Scientist: The surface to be bound here is helical and chemically mixed: greasy side chains and small alanines sit among threonines, a serine, a glutamate and arginines. A binder has to cover the greasy parts without stranding polar groups or crowding like charges. What suits such a site? The target is a HEAT repeat domain-containing protein from Methanomicrobiales, and the binder is a 64-residue minibinder.

Target sequence: MSLTEVYQMKDAGDVTGLLTALDNRDEYVRRAAVVALSGFPGQQVSEVLERLQFDDPVALVRTAASLAYARVTASLHQKEGR

Starting binder sequence: SEKALEKEFDRLIEEAKDSERKLMRVLRLLTRNRKKLSPEVFLDLTKKIVKARIEYHKRQAAAQ

Predicted complex (target, then binder):
């Protein structure tokens, strides 16, 4: 799986494909998938990112997951409307 | 109060900035307490931890 395929999945809104990319052996593919997932707030995405911020072997990916998780959390909160 | 909790996390981050292990412990604690914080404060504190990790790795690379 390539970075081009991650960008295609992002543009298509293919959340399942992006979640699958989180298992890629290439840390840059995993990071790109994490960044893309921050644009698709939802419970499943939130739960996966919460774990990944601690579980990925590469600091680059863990850091991206922390930022993505916080952004998804903020987006879910804004949908409640006040 | 949210302001008291935010201030406590600011202190914890400063105390942890010299250790990646401590920074990860603070991140885990912050995540466990996320519902006690507004999403904006949670994001801001997360950014501070990420910044501290980046600065830690820069210092480690410069020392090598």
């Amino acid at each position: 799986m390539s970075l081009t395929e991650v960008y295609q999945m992002k543009d298509a809104g293919d959340v399942t494909g992006l979640l699958t990319a989180l298992d890629n052996r290439d840390e840059y593919v995993r990071r790109a998938a994490v960044v893309a997932l921050s644009g698709f707030p939802g419970q499943q995405v939130s739960e996966v990112l919460e774990r990944l911020q601690f579980d990925d072997p590469v600091a680059l990916v863990r850091t991206a997951a922390s930022l993505a998780y916080a952004r998804v959390t903020a987006s879910l909160h804004q949908k409640e409307g006040r | 109060s949210e302001k008291a909790l935010e201030k406590e996390f600011d202190r914890l981050i400063e105390e942890a900035k010299d250790s990646e292990r401590k920074l990860m412990r603070v991140l885990r604690l912050l995540t466990r307490n996320r519902k006690k914080l507004s999403p904006e404060v949670f994001l801001d504190l997360t950014k501070k931890i990420v910044k501290a990790r980046i600065e830690y790795h820069k210092r480690q690379a410069a020392a090598q």

Colleague: One caution applies throughout: the structures are models, and every effect on binding comes from a computed interface score, not an experiment. The starting binder uses its second and third helices. Leu27 and its neighbors cover the target's Phe54, while Phe42 and Leu43 reach the target's Ala70.

Scientist: Take a candidate with two mutations, serine 19 to aspartate and leucine 27 to methionine. Ser19 lies in a loop with no steady target contact; Leu27, on helix 2, touches the target's Phe54. What happens?

Colleague: The pair is predicted to bind better, so both mutations enter the baseline. Met27 keeps Phe54 and adds the target's Gln53, perhaps because its long, flexible side chain reaches both. Asp19 still touches nothing steadily, and this candidate alone cannot divide the credit.

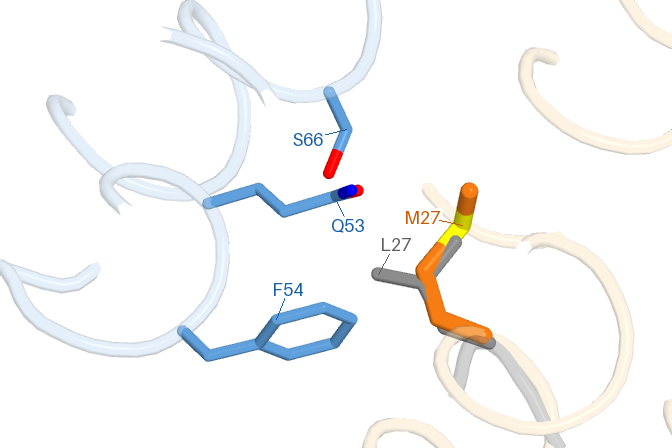
Leucine 27 to methionine, with the old side chain in gray, the new one in orange and target residues Gln53, Phe54 and Ser66 in blue. Throughout, dashed lines are the polar contacts of just the one model drawn; only those that persist from model to model count as bonds in the text.

Scientist: Now histidine 57 to leucine, on helix 3. His57 rests against the target's Ala59.

Colleague: This ranks better, and Leu57 joins the baseline. It keeps Ala59 and adds the target's Leu60. A likely reason is that a greasy side chain suits these two nonpolar neighbors better than a polar ring does.

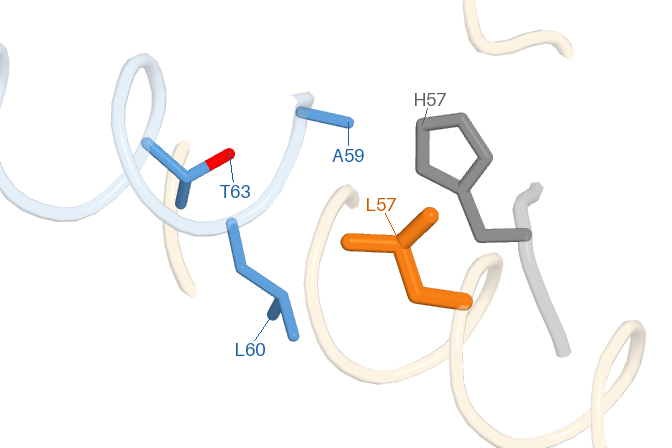
Histidine 57 to leucine, shown with target residues Ala59, Leu60 and Thr63.

Scientist: What about a long, charged side chain there: leucine 57 to lysine? Leu57 now touches the target's Ala59 and Leu60.

Colleague: The predicted effect is negative, and the baseline keeps Leu57. Lys57 retains only a faint contact with Ala59 and loses Leu60. Its charge probably gains little beside nonpolar residues.

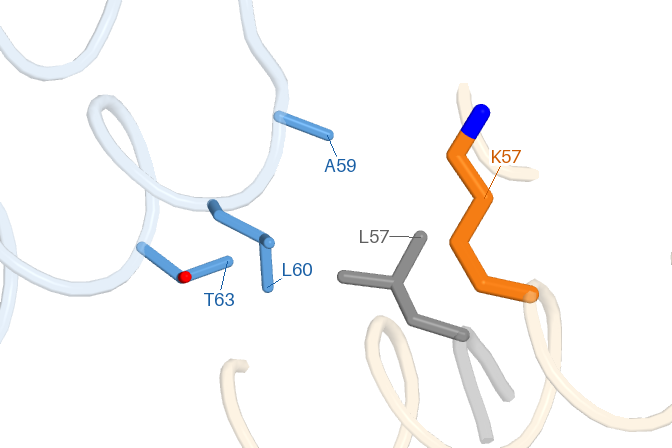
Leucine 57 to lysine, shown with target residues Ala59, Leu60 and Thr63.

Scientist: Position 27 can be tested by itself, with methionine 27 to leucine. In the current baseline Met27 touches the target's Phe54 and Ser66.

Colleague: That is computed to be strongly unfavorable, so methionine stays. Leu27 holds Phe54 but loses Ser66, and contacts made by the binder's Met24, Arg53 and Leu57 also drop away. The shorter side chain may simply reach less. This supports Met27 as a contributor to the earlier gain, though Asp19 remains untested alone.

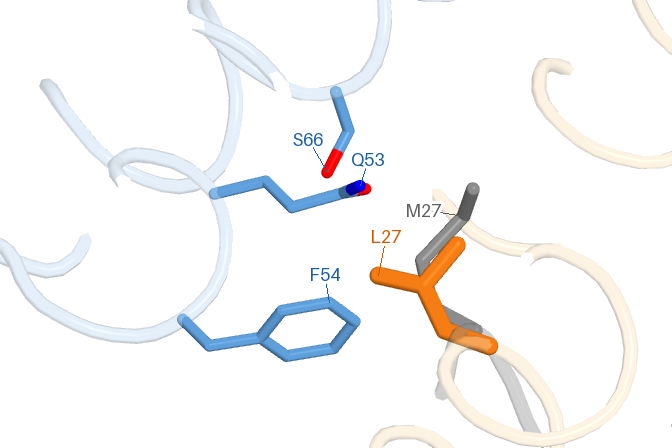
Methionine 27 to leucine, shown with target residues Gln53, Phe54 and Ser66.

Scientist: Next, arginine 34 to threonine, on helix 2. Arg34 hydrogen-bonds to the target's Tyr69 and lies against it.

Colleague: The candidate ranks worse, and Arg34 is retained. Thr34 only grazes the target's Tyr69 and Thr73, and the hydrogen bond is gone. A salt bridge between the binder's Glu20 and the target's Arg62 appears, but evidently does not compensate. Threonine is probably too short to replace arginine's contacts.

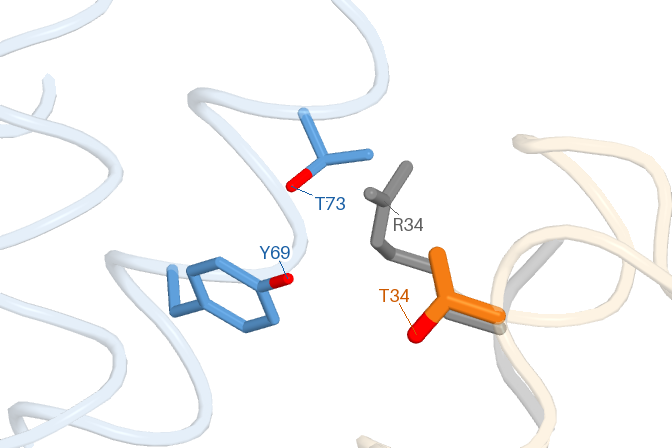
Arginine 34 to threonine, shown with target residues Tyr69 and Thr73.

Scientist: Consider a double candidate: glutamate 20 to lysine and phenylalanine 42 to asparagine. Glu20 lightly touches the target's Ala59 and Arg62; Phe42, on helix 3, covers the target's Tyr69 and Ala70.

Colleague: The modelled interface deteriorates badly, and neither mutation is kept. The model cannot place either new side chain reliably. Lysine brings a positive charge towards Arg62, and asparagine gives up an aromatic surface; either could hurt, and the pair does not say which matters more.

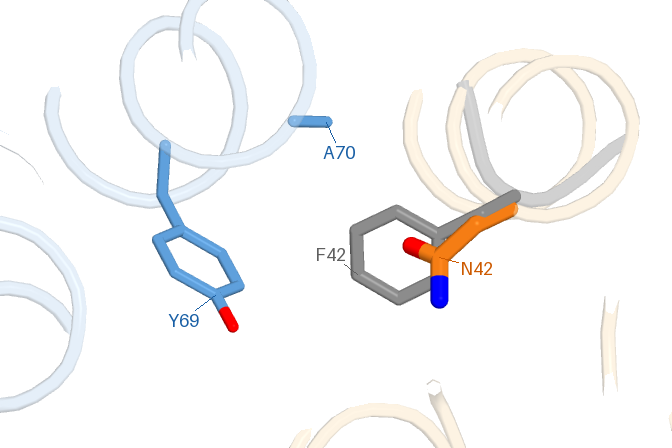
Phenylalanine 42 to asparagine, shown with target residues Tyr69 and Ala70.

Scientist: Valine 50 to threonine is subtler. Val50, on helix 3, touches the target's Thr63 and Leu67.

Colleague: The predicted effect is close to nil, so the baseline keeps valine. Thr50 still meets Thr63 but loses Leu67. The two side chains are similar in size, which may be why the swap is tolerated.

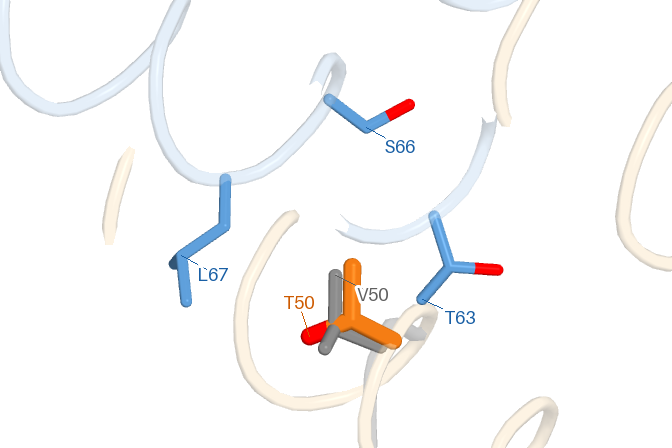
Valine 50 to threonine, shown with target residues Thr63, Ser66 and Leu67.

Scientist: And arginine 28 to tyrosine, on helix 2? Arg28 lies against the target's Phe54.

Colleague: It ranks about level with the baseline, which stays unchanged. Tyr28 makes the same contact with Phe54. An aromatic ring can plausibly cover that residue about as well as arginine's long chain.

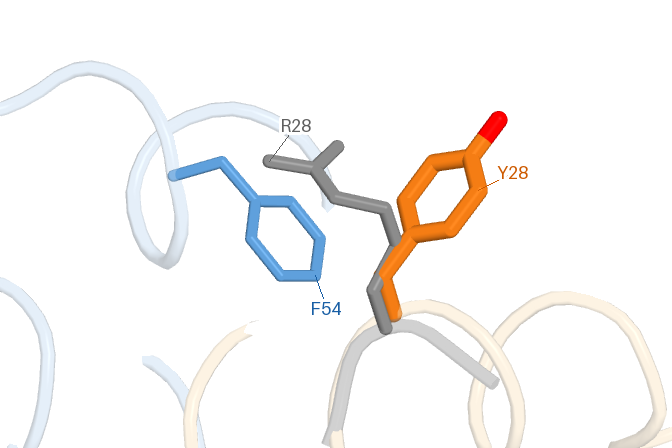
Arginine 28 to tyrosine, shown with target residue Phe54.

Scientist: Here is a change of shape alone: leucine 43 to isoleucine, on helix 3. Leu43 touches the target's Ala70 and Arg71.

Colleague: It is predicted to bind far worse, and Leu43 stays. Ile43 keeps Ala70 and exchanges Arg71 for the target's Ala74, while Met27 picks up Gln53. Those contacts do not explain so large a loss. With size and greasiness nearly equal, the side chain's shape is the remaining suspect.

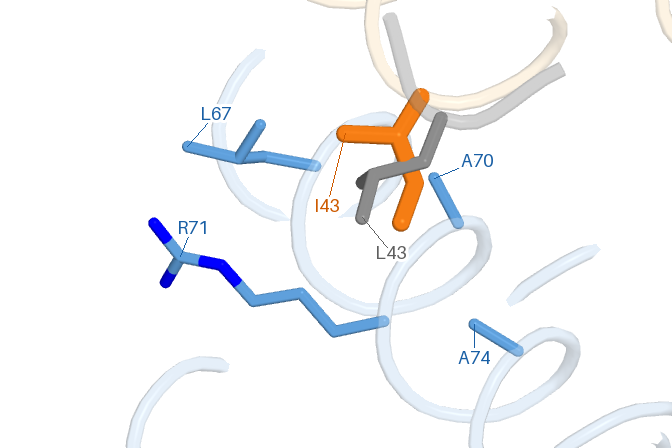
Leucine 43 to isoleucine, shown with target residues Leu67, Ala70, Arg71 and Ala74.

Scientist: Phenylalanine 42 to leucine isolates that position and keeps it greasy. Phe42 still covers the target's Tyr69 and Ala70.

Colleague: The predicted effect is strongly negative, so phenylalanine remains. Leu42 touches the target's Thr73 instead, and contacts from Arg34 to Tyr69 and from Leu57 to Leu60 disappear as well. Greasiness alone seems insufficient; the larger aromatic ring probably matters.

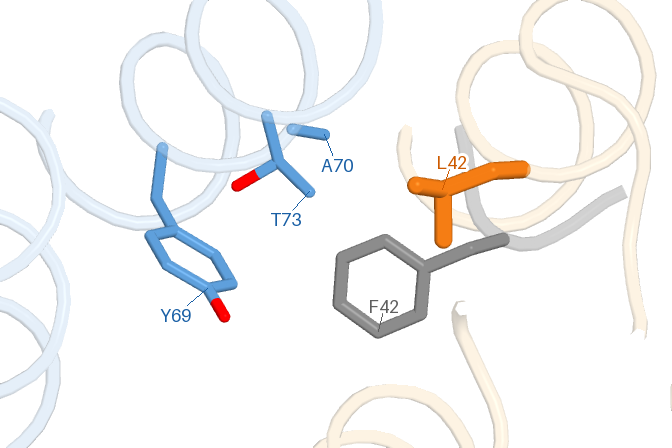
Phenylalanine 42 to leucine, shown with target residues Tyr69, Ala70 and Thr73.

Scientist: On helix 2, threonine 31 to arginine. Thr31 touches the target's Glu50 and Phe54 and hydrogen-bonds to its Gln53. Could a positive charge near Glu50 help?

Colleague: The computed result is highly unfavorable, and Thr31 stays. The model finds no dependable position for Arg31. Any attraction to Glu50 does not rescue it; the much larger side chain is probably hard to fit where threonine sits.

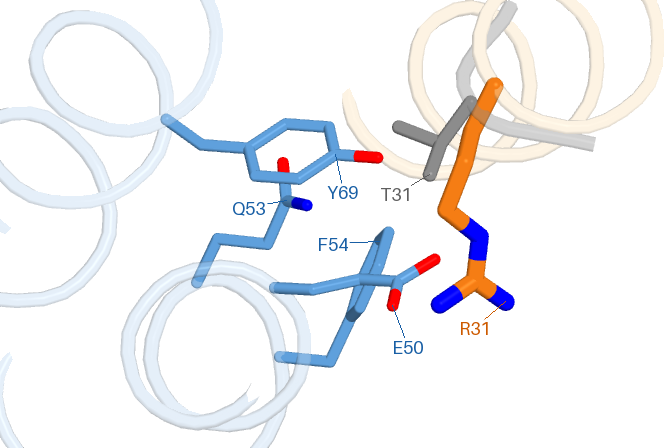
Threonine 31 to arginine, shown with target residues Glu50, Gln53, Phe54 and Tyr69.

Scientist: Then threonine 46 to asparagine, on helix 3. Thr46 touches the target's Ser66 and Ala70.

Colleague: The modelled interface deteriorates sharply, so threonine is kept. Asn46 has no reliably modelled placement. It is more polar than threonine and lacks its methyl group, a likely handicap beside Ala70.

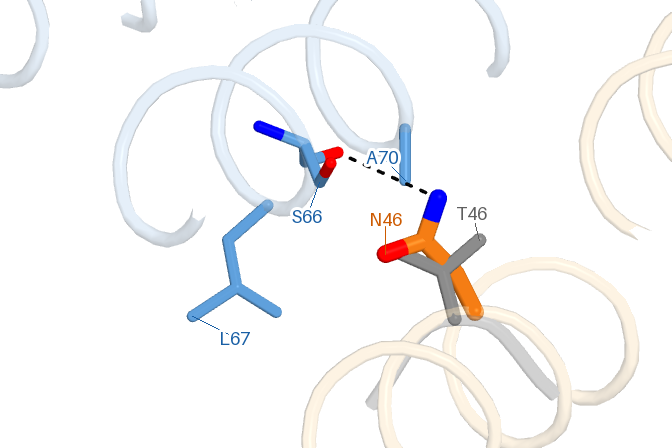
Threonine 46 to asparagine, shown with target residues Ser66, Leu67 and Ala70.

Scientist: Arginine 53 to glutamine, also on helix 3, removes a charge. Arg53 touches the target's Thr63 but sits close to its Arg62.

Colleague: This is computed to be favorable, and Gln53 enters the baseline. It keeps the contact with the target's Thr63. The binder's Glu20 now forms a salt bridge with Arg62, and Thr46 gains Leu67, although Met27 loses Ser66 and Leu43 loses Arg71. Relief from two like charges is the probable reason.

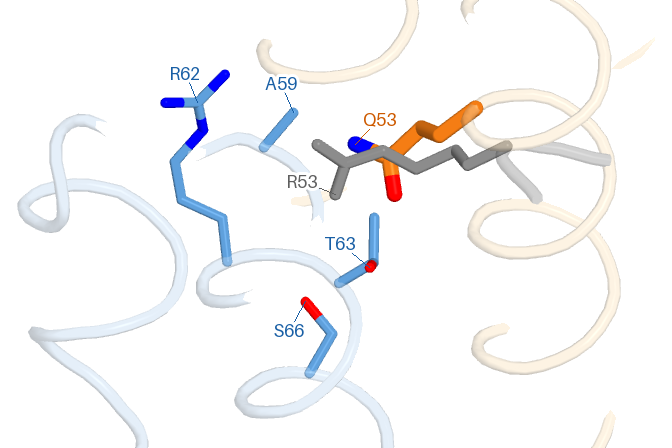
Arginine 53 to glutamine, shown with target residues Ala59, Arg62, Thr63 and Ser66.

Scientist: Back to position 31 with a smaller change, threonine 31 to serine. Thr31 now touches the target's Glu50 and Tyr69 and hydrogen-bonds to its Gln53.

Colleague: The candidate ranks worse, and threonine holds its place. Ser31 preserves the hydrogen bond but loses Glu50 and Tyr69. The missing methyl group probably accounts for those lost contacts.

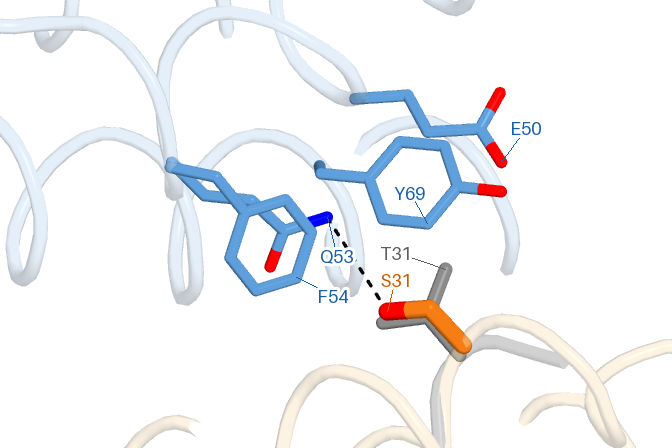
Threonine 31 to serine, shown with target residues Glu50, Gln53, Phe54 and Tyr69.

Scientist: Another double: arginine 28 to tyrosine with arginine 34 to glutamine. Arg28 touches the target's Phe54; Arg34 hydrogen-bonds to Tyr69 and also lies against Thr73.

Colleague: It is predicted to bind far worse, and both arginines stay. Neither new side chain settles into a trustworthy position. Tyrosine 28 alone was neutral in an earlier baseline, so suspicion falls on losing Arg34's length and charge, but the pair cannot prove it.

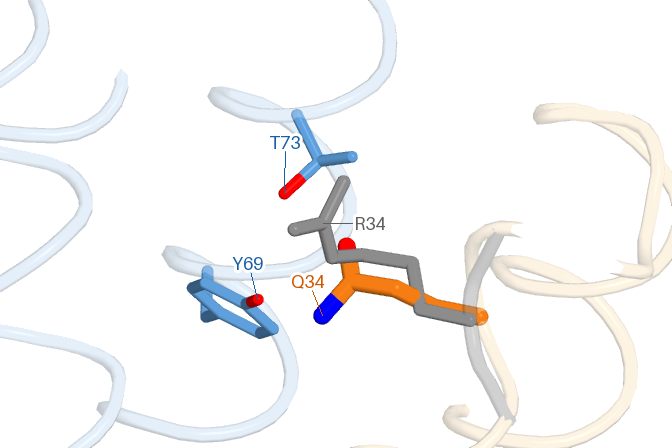
Arginine 34 to glutamine, with the variant laid onto the earlier design's pose and target residues Tyr69 and Thr73 shown.

Scientist: Finally for position 50, valine 50 to isoleucine. Val50 touches the target's Thr63 and Leu67.

Colleague: The predicted effect is strongly negative, and valine stays. Yet Ile50 touches Thr63, Leu67 and also the target's Ser66, and Lys47 gains Leu67; only Thr46's contact with Leu67 is lost. The contacts do not account for the drop. Limited room for the extra carbon is one possibility, consistent with similar-sized threonine being tolerated.

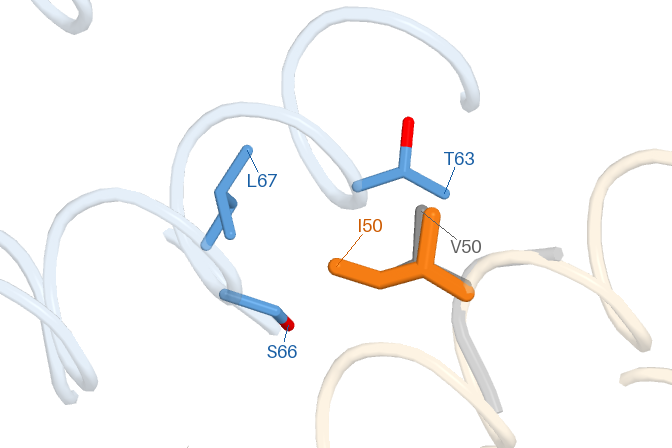
Valine 50 to isoleucine, shown with target residues Thr63, Ser66 and Leu67.

Scientist: Which design stands at the end?

Colleague: The baseline carrying Asp19, Met27, Gln53 and Leu57. It ranks far better than the starting design, and its interface is modelled with confidence.

Final binder sequence: SEKALEKEFDRLIEEAKDDERKLMRVMRLLTRNRKKLSPEVFLDLTKKIVKAQIEYLKRQAAAQ

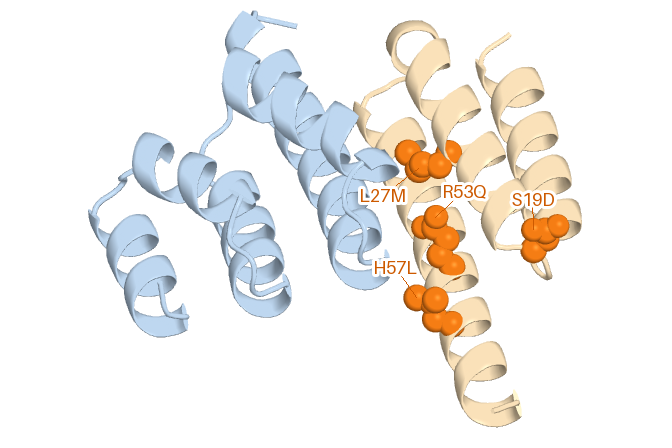
The whole final complex, with the target in pale blue, the binder in pale orange and the side chains that differ from the start as orange spheres.

Scientist: So what does this target want from a binder?

Colleague: On helix 3, the predictions favor an aromatic Phe42 over Tyr69 and Ala70, with Leu43 beside it; even leucine and isoleucine, respectively, fail there. Thr46 should stay small with its methyl group, and position 50 accepts valine or threonine but not the bulkier isoleucine. Position 57 wants a greasy leucine near Ala59, not lysine.

Scientist: And helix 2?

Colleague: Met27 is favored over leucine near Phe54. Thr31 appears to need both its hydroxyl-sized compactness and its methyl group, since arginine and serine both lose. Arg34 should stay to engage Tyr69; threonine is worse, and glutamine looks poor, though it was tested only alongside Tyr28. Position 28 is more forgiving.

Scientist: What about charge?

Colleague: Avoid placing positive charge near the target's Arg62: neutral Gln53 is predicted to beat arginine. Keeping Glu20 to pair with Arg62 makes sense, but its replacement was tested only together with the loss of Phe42. Asp19's own contribution also remains unknown.